Interviewer: The target is an acyl carrier protein from Burkholderiales, with the sequence MSNKERYDQVFEKCFSVQPGVLDEKFVYNCIPAWDSVGHMGLIAALEEEFDIMMDTEDIIEFGSYTVGIEKLKKYGVDISA

The starting antibody Fv is VH: QVQLQQSGADLVRPGASVKLSCTASGFSIFDNMIHWVKQRPEQGLEWIGRILQRYGKTKYAPKFQDKATLTADTSSNTAYLQLSSLTSEDTAVYYCGRGSIMTSWGQGTTLTVSS VL: DIVMTQSQKLMSTSVGDRVSITCKASQIIYSSVAWYQQKPGQSPKPLIYLASTRHTGVPDRFTGSGSGTDFTLTINNVQSDDLADYFCLQNYDGLRTFGAGTKLELK

Predicted starting complex, target first:
């Protein structure tokens, strides 16, 4: 399974959304489930999936689906692959 | 300043166990992944495993599953590598590393196993 | 298990040369490769992650390339300070596996 498929599946499972909504417009608070509690759930799920631990600054700045792709590069995870 | 300070060189007998330490400053081991790496000249760098203290999780390379035990003590900000049933093959330098891709490294601890 | 093979154990070069150090994965790992430099008596130092991204402070003469299974660390205009051991690392499968290393020395 590609890193993109793994990344998308984490979002889909955390927020109960379909793949088609995951783009640059899918941002923090764009749905009720992506609030502060949902955010920390997403981060923990990504950390488990990719075997990483994110810095606090990166967690705070993780404001959208596409920003997250960029943030994961710092931890050696290339979602584009 | 992010630093990892490792315990000093150790000389131990075959069959014993040893516990090597790695003390962090400038960050908390509770919120940071800590790796351990073995280096013998003939075999280069070997990843032993990593600890995620926040989640109480460890992961080991298959070769080290029955040799190594990773623990940590958040109150002293120190990670530990315990090696059991020591043999001459365990003679090496042992490093700790911080972060998912080991961006910071300790200075290494030389372990000598000798009869 | 993923095996990382560095087929060149020792490479001799001259200051000013261009050298390429190779690393091959036993399966497709996309760009999940990092490179480390280690000088005698020192800890490894990170150079490259994600196959081609330099860590902060790493000189431009170090470049990483490759994707899939075949990866290359290229050192342009070799300096005497670049004489070291070089290791690749994979981080694709939730484990980490180093290559055996390549020593770069002067002719």
């Amino acid at each position: 399974m590609s890193n993109k498929e793994r990344y998308d599946q984490v979002f889909e499972k955390c927020f109960s959304v379909q793949p088609g909504v995951l783009d640059e417009k899918f941002v923090y608070n764009c749905i009720p489930a992506w609030d502060s509690v949902g955010h920390m759930g997403l981060i923990a799920a990504l950390e488990e999936e990719f075997d990483i631990m994110m810095d606090t600054e990166d967690i705070i700045e993780f404001g959208s689906y596409t920003v997250g792709i960029e943030k994961l590069k710092k931890y050696g995870v290339d979602i584009s692959a | 300043q992010v630093q990892l300070q490792q315990s000093g060189a150790d000389l131990v007998r075959p069959g014993a166990s040893v516990k090597l330490s790695c003390t962090a400053s400038g960050f908390s081991i509770f919120d940071n992944m800590i790796h351990w790496v073995k280096q013998r000249p003939e075999q280069g760098l070997e990843w032993i495993g990593r600890i995620l203290q926040r989640y109480g999780k460890t992961k080991y390379a298959p070769k080290f599953q029955d040799k190594a035990t990773l623990t940590a003590d958040t109150s002293s900000n120190t990670a530990y590598l315990q090696l059991s049933s020591l043999t001459s093959e365990d003679t090496a330098v042992y490093y700790c590393g911080r972060g998912s891709i080991m961006t910071s490294w300790g200075q290494g601890t030389t372990l000598t196993v000798s009869s | 298990d993923i095996v990382m093979t560095q087929s060149q154990k020792l490479m001799s070069t001259s200051v000013g040369d261009r050298v390429s150090i190779t690393c091959k994965a036993s399966q497709i790992i996309y760009s999940s490769v990092a490179w480390y430099q280690q000088k005698p008596g020192q800890s490894p130092k990170p150079l490259i992650y994600l196959a081609s991204t330099r860590h902060t402070g790493v000189p431009d003469r170090f470049t990483g390339s490759g994707s899939g299974t075949d990866f290359t660390l290229t050192i342009n205009n070799v300096q005497s300070d670049d004489l070291a051991d070089y290791f690749c690392l994979q981080n694709y499968d939730g484990l980490r596996t180093f290559g055996a290393g390549t020593k770069l020395e002067l002719k």

Designer: All structures and binding outcomes here come from computed predictions, not measurements.

Interviewer: Each chain is numbered sequentially, with H: for heavy, L: for light and no prefix for the target. The first step pairs H:I101F with L:Y30W. H:I101, in CDR-H3, grazes K74, Y75 and G76, while L:Y30, in CDR-L1, has no steady contact. How is the thermodynamic favourability of binding affected?

Designer: It is predicted to fall sharply, so we keep the starting design. The model cannot place the variant reliably, which leaves no contacts to interpret. Either larger ring might be hard to accommodate.

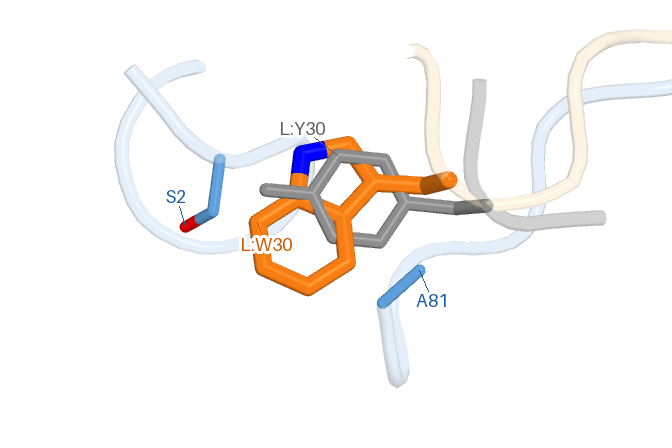
L:Y30W near target S2 and A81, with the old side chain gray, the new one orange and target residues blue. Here and below, any dashes link polar atoms that lie close in one sampled model; the discussion ignores those that don't recur across predictions.

Interviewer: Take H:R50G with H:L52I in CDR-H2. H:R50 forms a salt bridge with D51, and H:L52 rests against M53. Do these swaps damage binding?

Designer: They do; predicted binding suffers badly, and neither is kept. No dependable pose emerges. Glycine cannot pair with D51, making it the likelier cause, though isoleucine's different branching could contribute.

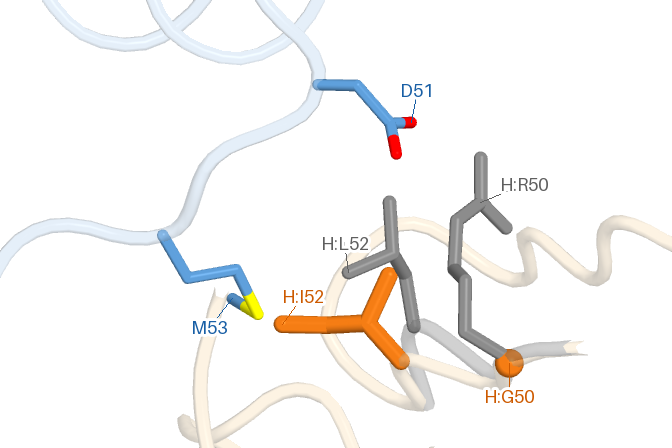
H:L52I and H:R50G with target D51 and M53, the variant overlaid on the earlier design's pose.

Interviewer: In CDR-H1, H:N32 brushes M53 and D55, and H:M33 lies against D51 and I52. What happens with H:N32D and H:M33E?

Designer: Binding probably deteriorates greatly, so both are dropped. The binder's placement is uncertain, but adding carboxylates near D51 and D55 plausibly causes repulsion and sacrifices methionine's nonpolar packing.

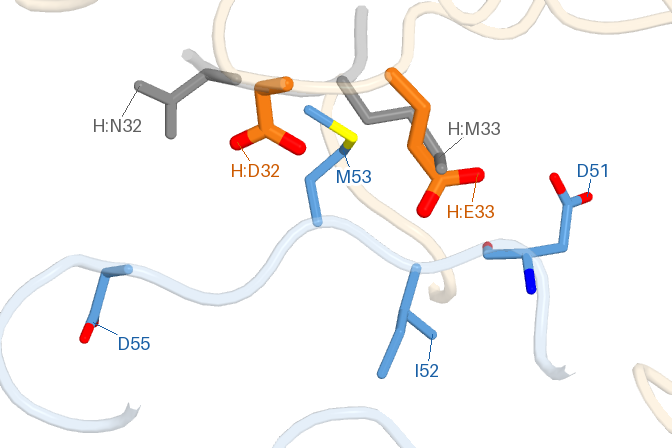
H:M33E and H:N32D with target D51, I52, M53 and D55.

Interviewer: Next come H:S100A and L:Y92W. H:S100, in CDR-H3, sits against I52 and Y75 and hydrogen-bonds to the M53 backbone. L:Y92, in CDR-L3, skims M1, N3 and R6. Does binding become more or less favourable?

Designer: More favourable, by prediction, making this the best design so far. H:A100 gives up the hydrogen bond but keeps the packing, and L:W92 settles against N3. A methyl may suit those hydrophobic neighbours, or the broader indole may supply the gain; we cannot separate them.

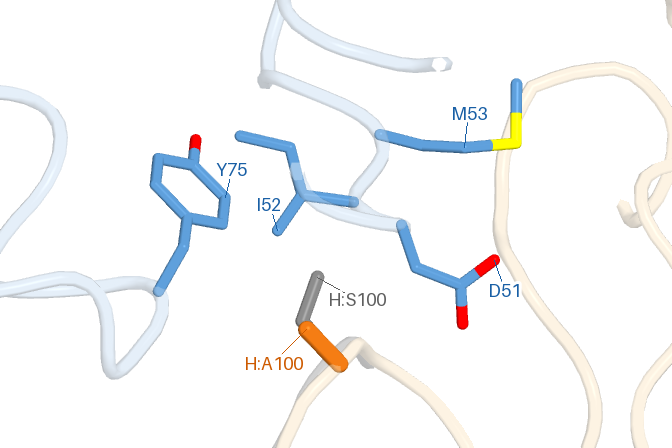
H:S100A with target D51, I52, M53 and Y75.

Interviewer: On that design, consider H:R50G with L:Y30H. The arginine pairs with D51, and the tyrosine lightly touches A81. Is binding harmed?

Designer: It is, severely, according to the prediction, and both swaps are discarded. There is no trustworthy pose. H:R50G has now fared this way with different partners, which suggests the arginine matters without isolating its effect.

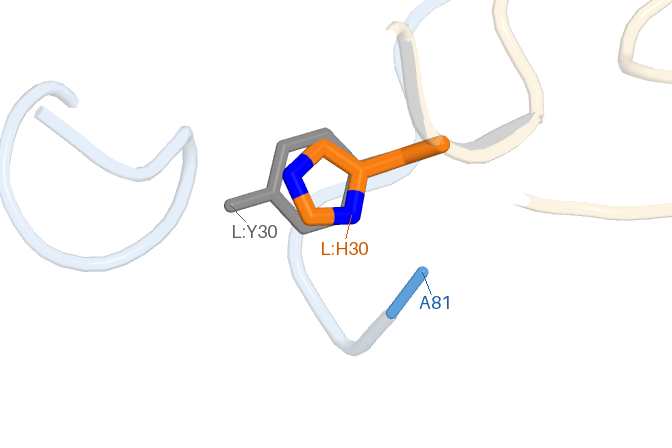
L:Y30H near target A81, the variant overlaid on the earlier design's pose.

Interviewer: H:N32 has only glancing contact with M53, as does L:S31, in CDR-L1, with D78. What happens when the binder carries H:N32S and L:S31N?

Designer: Binding probably improves, and both go forward. H:S32 still just brushes M53, but L:N31 lies against D78 and hydrogen-bonds to it. Elsewhere, H:Y55 gains packing on M53, and H:I101 on G76. Asparagine's longer reach plausibly helps it meet the aspartate, though the credit belongs to the pair.

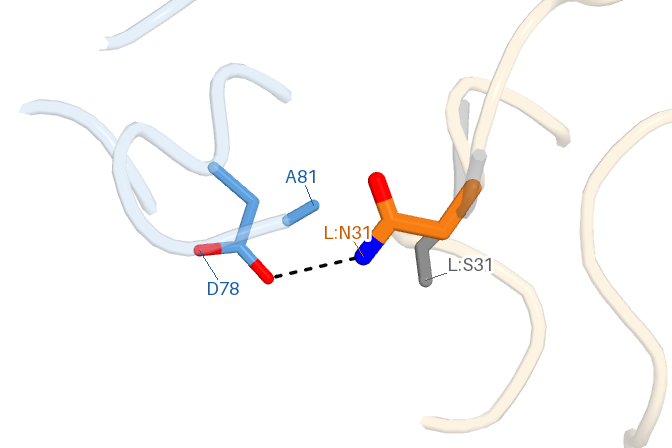
L:S31N with target D78 and A81.

Interviewer: Now take H:F30Y and L:N91M. H:F30, in CDR-H1, grazes M53, while L:N91, in CDR-L3, hydrogen-bonds to the G76 backbone. How does the favourability of binding change?

Designer: The computed favourability drops steeply, so neither stays. H:Y30 remains peripheral, and L:M91 only skims Y75 and G76. H:I101 also loses its packing on G76, and L:R96 its hydrogen bond to the D51 backbone. Methionine cannot replace the amide's hydrogen bonding, which may unsettle the surrounding contacts.

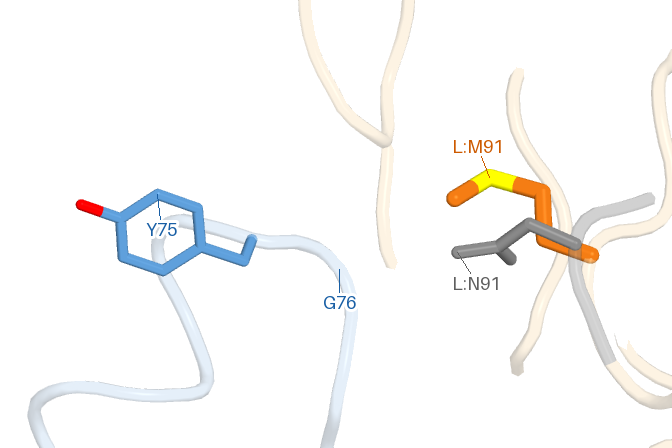
L:N91M with target Y75 and G76.

Interviewer: H:S32 brushes M53, and H:L52 packs against it. Assess whether H:S32G with H:L52K damages binding.

Designer: It doesn't; predicted binding improves, and this becomes the best design so far. H:G32 hardly engages the target. H:K52 lies along D51, I52 and M53, forms a salt bridge with D51 and hydrogen-bonds to the backbones of E47 and I52. Lysine seems well matched here, with a hydrocarbon stem for packing and a charged tip for the oxygens. Glycine may also help the neighbouring loop adjust.

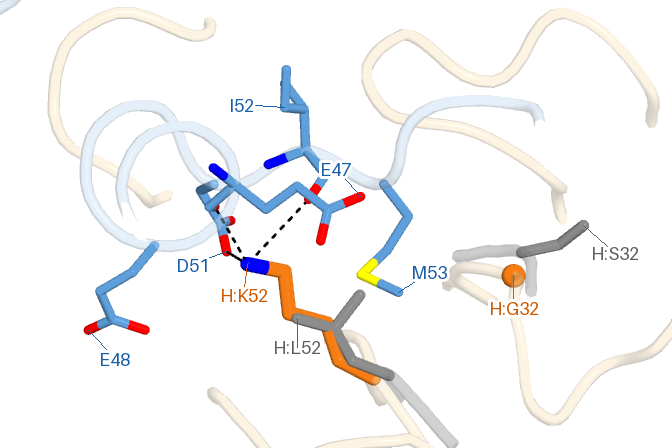
H:L52K and H:S32G with target E47, E48, D51, I52 and M53.

Interviewer: L:L50, in CDR-L2, rests on K73, G76, V77 and D78. L:R96, in CDR-L3, binds D51 through a salt bridge and a backbone hydrogen bond. What follows from L:L50Q and L:R96K?

Designer: Binding probably weakens greatly, and both are dropped. L:Q50 packs only on K73 and G76, and L:K96 has no steady contact. H:K59 picks up a salt bridge with D51, but H:I101 loses its packing on G76. Lysine may lack the reach and hydrogen-bonding geometry of arginine, while polar glutamine may cover V77 poorly.

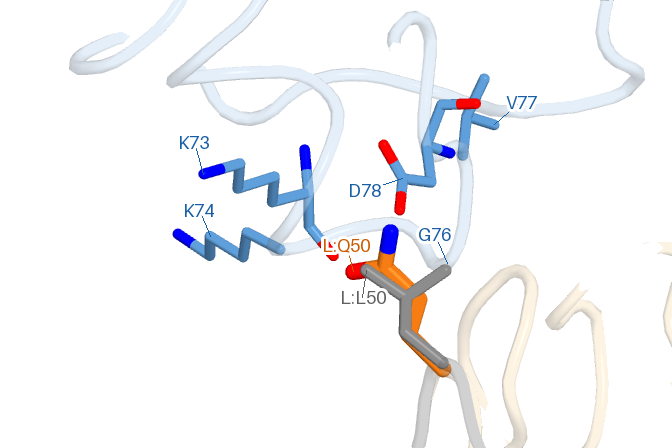
L:L50Q with target K73, K74, G76, V77 and D78.

Interviewer: Consider H:G32N with H:R50K. The glycine skims M53, and the arginine pairs with D51. Which way does the favourability of binding move?

Designer: Down, in the prediction, so we retain glycine and arginine. H:N32 grazes M53 and D55, and H:K50 preserves the salt bridge. However, H:M33 loses its packing on M53, while H:K52 loses its packing on D51 and its bond to the E47 backbone. Either swap might shift these neighbours, so preserving a charge need not preserve the arrangement around it.

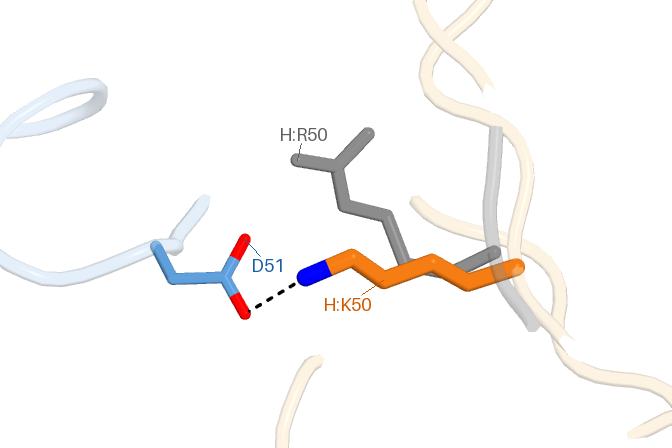
H:R50K with target D51.

Interviewer: H:D31, in CDR-H1, lightly touches M53, and H:A100 sits against I52 and Y75. Do H:D31M and H:A100L hurt binding?

Designer: They do; modelled binding suffers heavily, and neither is kept. H:M31 merely brushes M53, M54 and T56. H:L100 packs on I52 and G76, leaving Y75. Packing is lost between H:M33 and I52 and between H:I101 and G76, as is L:N91's hydrogen bond. Leucine may be wedging the surfaces apart.

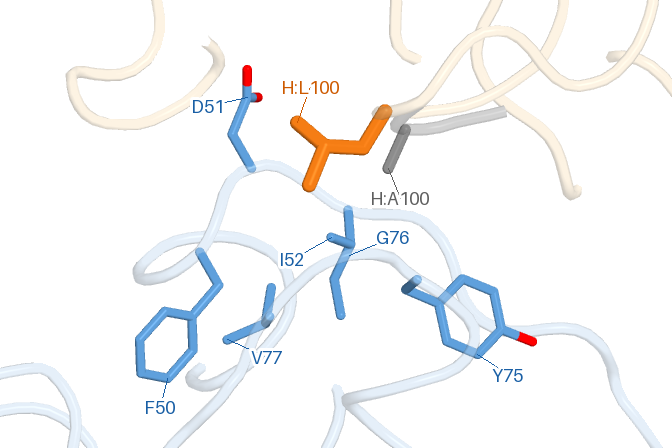
H:A100L with target F50, D51, I52, Y75, G76 and V77.

Interviewer: What happens with H:A100I and H:I101V? The alanine contacts I52 and Y75, and the isoleucine rests on G76.

Designer: Binding probably deteriorates markedly, so the best design so far stands. H:I100 keeps alanine's partners, but the shorter H:V101 hardly reaches G76. H:K52 loses its packing on D51 and its bond to the I52 backbone, and L:N91 loses its bond to G76. Crowding at H:100, lost reach at H:101, or both could be responsible.

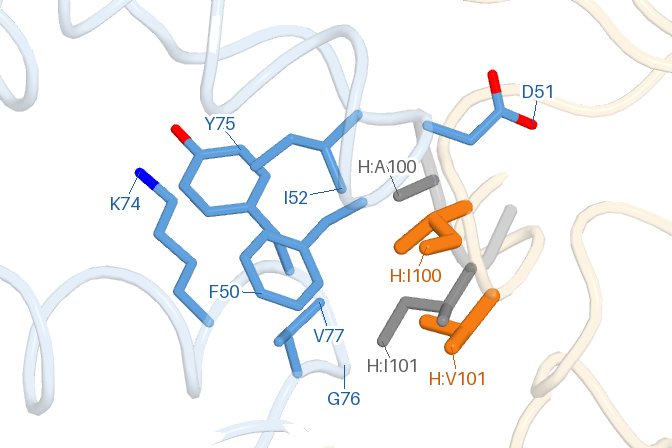
H:A100I and H:I101V with target F50, D51, I52, K74, Y75, G76 and V77.

Interviewer: Take H:A100F with L:G94H. Alanine again starts against I52 and Y75, while L:G94, in CDR-L3, grazes D51. How is the favourability of binding affected?

Designer: It is expected to fall a long way, and both are rejected. H:F100 spreads across D51, I52, Y75 and G76, and L:H94 packs on D51 and hydrogen-bonds to the E49 backbone. Yet H:K52 loses the same contacts as in the previous step, and H:I101 no longer packs on G76. The new bulk seems to make contacts at the expense of better ones.

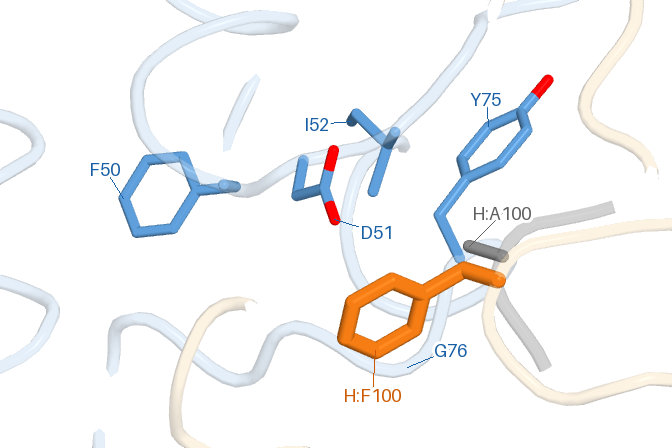
H:A100F with target F50, D51, I52, Y75 and G76.

Interviewer: The framework residue L:Y49 skims K73 and K74, beside L:L50 on K73, G76, V77 and D78. Is binding damaged by L:Y49W with L:L50F?

Designer: Yes, predicted binding suffers greatly, so neither goes forward. L:W49 packs against K74 and G76, and L:F50 keeps all of leucine's partners. The contacts do not explain the decline.

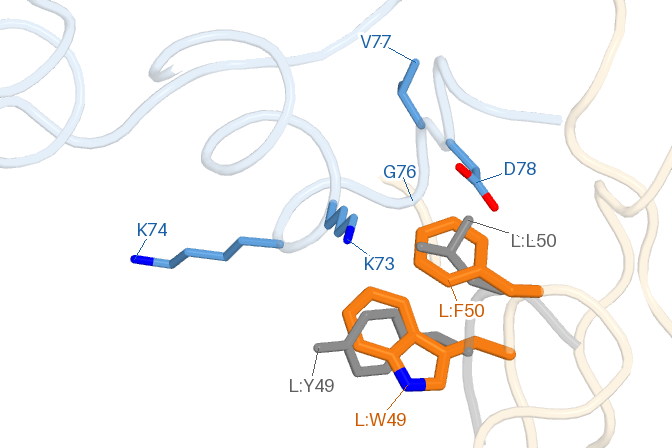
L:L50F and L:Y49W with target K73, K74, G76, V77 and D78.

Interviewer: H:D31 brushes M53, and H:K57, in CDR-H2, forms a salt bridge with E48. What happens with H:D31S and H:K57E?

Designer: Binding probably stays about level, and the best design so far is unchanged. H:S31 grazes M53 and M54, while H:E57 has no steady contact. The E48 bridge may be dispensable, or removing the negative charge at H:31 may offset its loss.

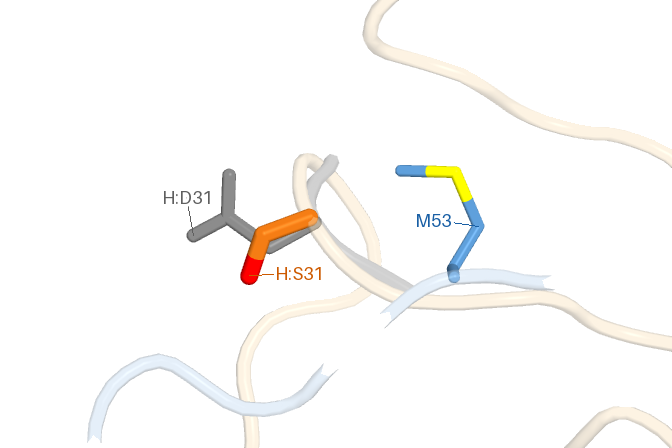
H:D31S with target M53.

Interviewer: Which design is best overall?

Designer: The one carrying H:N32G, H:L52K, H:S100A, L:S31N and L:Y92W. It has a confidently modelled interface and is predicted to bind far better than the start. Its sequence is VH: QVQLQQSGADLVRPGASVKLSCTASGFSIFDGMIHWVKQRPEQGLEWIGRIKQRYGKTKYAPKFQDKATLTADTSSNTAYLQLSSLTSEDTAVYYCGRGAIMTSWGQGTTLTVSS VL: DIVMTQSQKLMSTSVGDRVSITCKASQIIYNSVAWYQQKPGQSPKPLIYLASTRHTGVPDRFTGSGSGTDFTLTINNVQSDDLADYFCLQNWDGLRTFGAGTKLELK

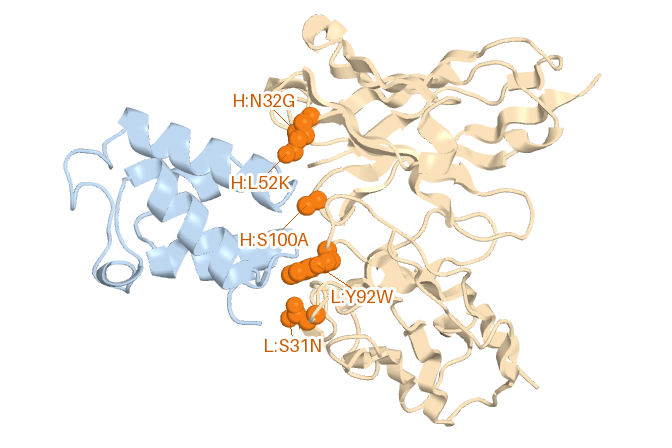
The whole final complex, with the target pale blue, the binder pale orange and side chains that differ from the start as orange spheres.

Interviewer: What does this target want from a binder?

Designer: The predictions favour positive charge around D51, supplied by H:R50, H:K52 and L:R96. H:R54 and H:R98 add salt bridges to E47 and D55. The neighbouring I52 and M53 take nonpolar contact, with H:M33 against both, a small H:A100 against I52 and Y75, and H:Y55 against M53. Along G76 to D78, the favoured arrangement combines aliphatic packing from H:I101 and L:L50 with amide hydrogen bonds from L:N91 and L:N31. L:W92 covers N3, and H:32 does well when small.

Because the swaps come in pairs, individual preferences remain inferences. The predictions argue against bulk at H:100, acids at H:32 and H:33, larger aromatics at L:49 and L:50, and losing the amide at L:91. They also discourage replacing the arginines that hold D51, even with lysine.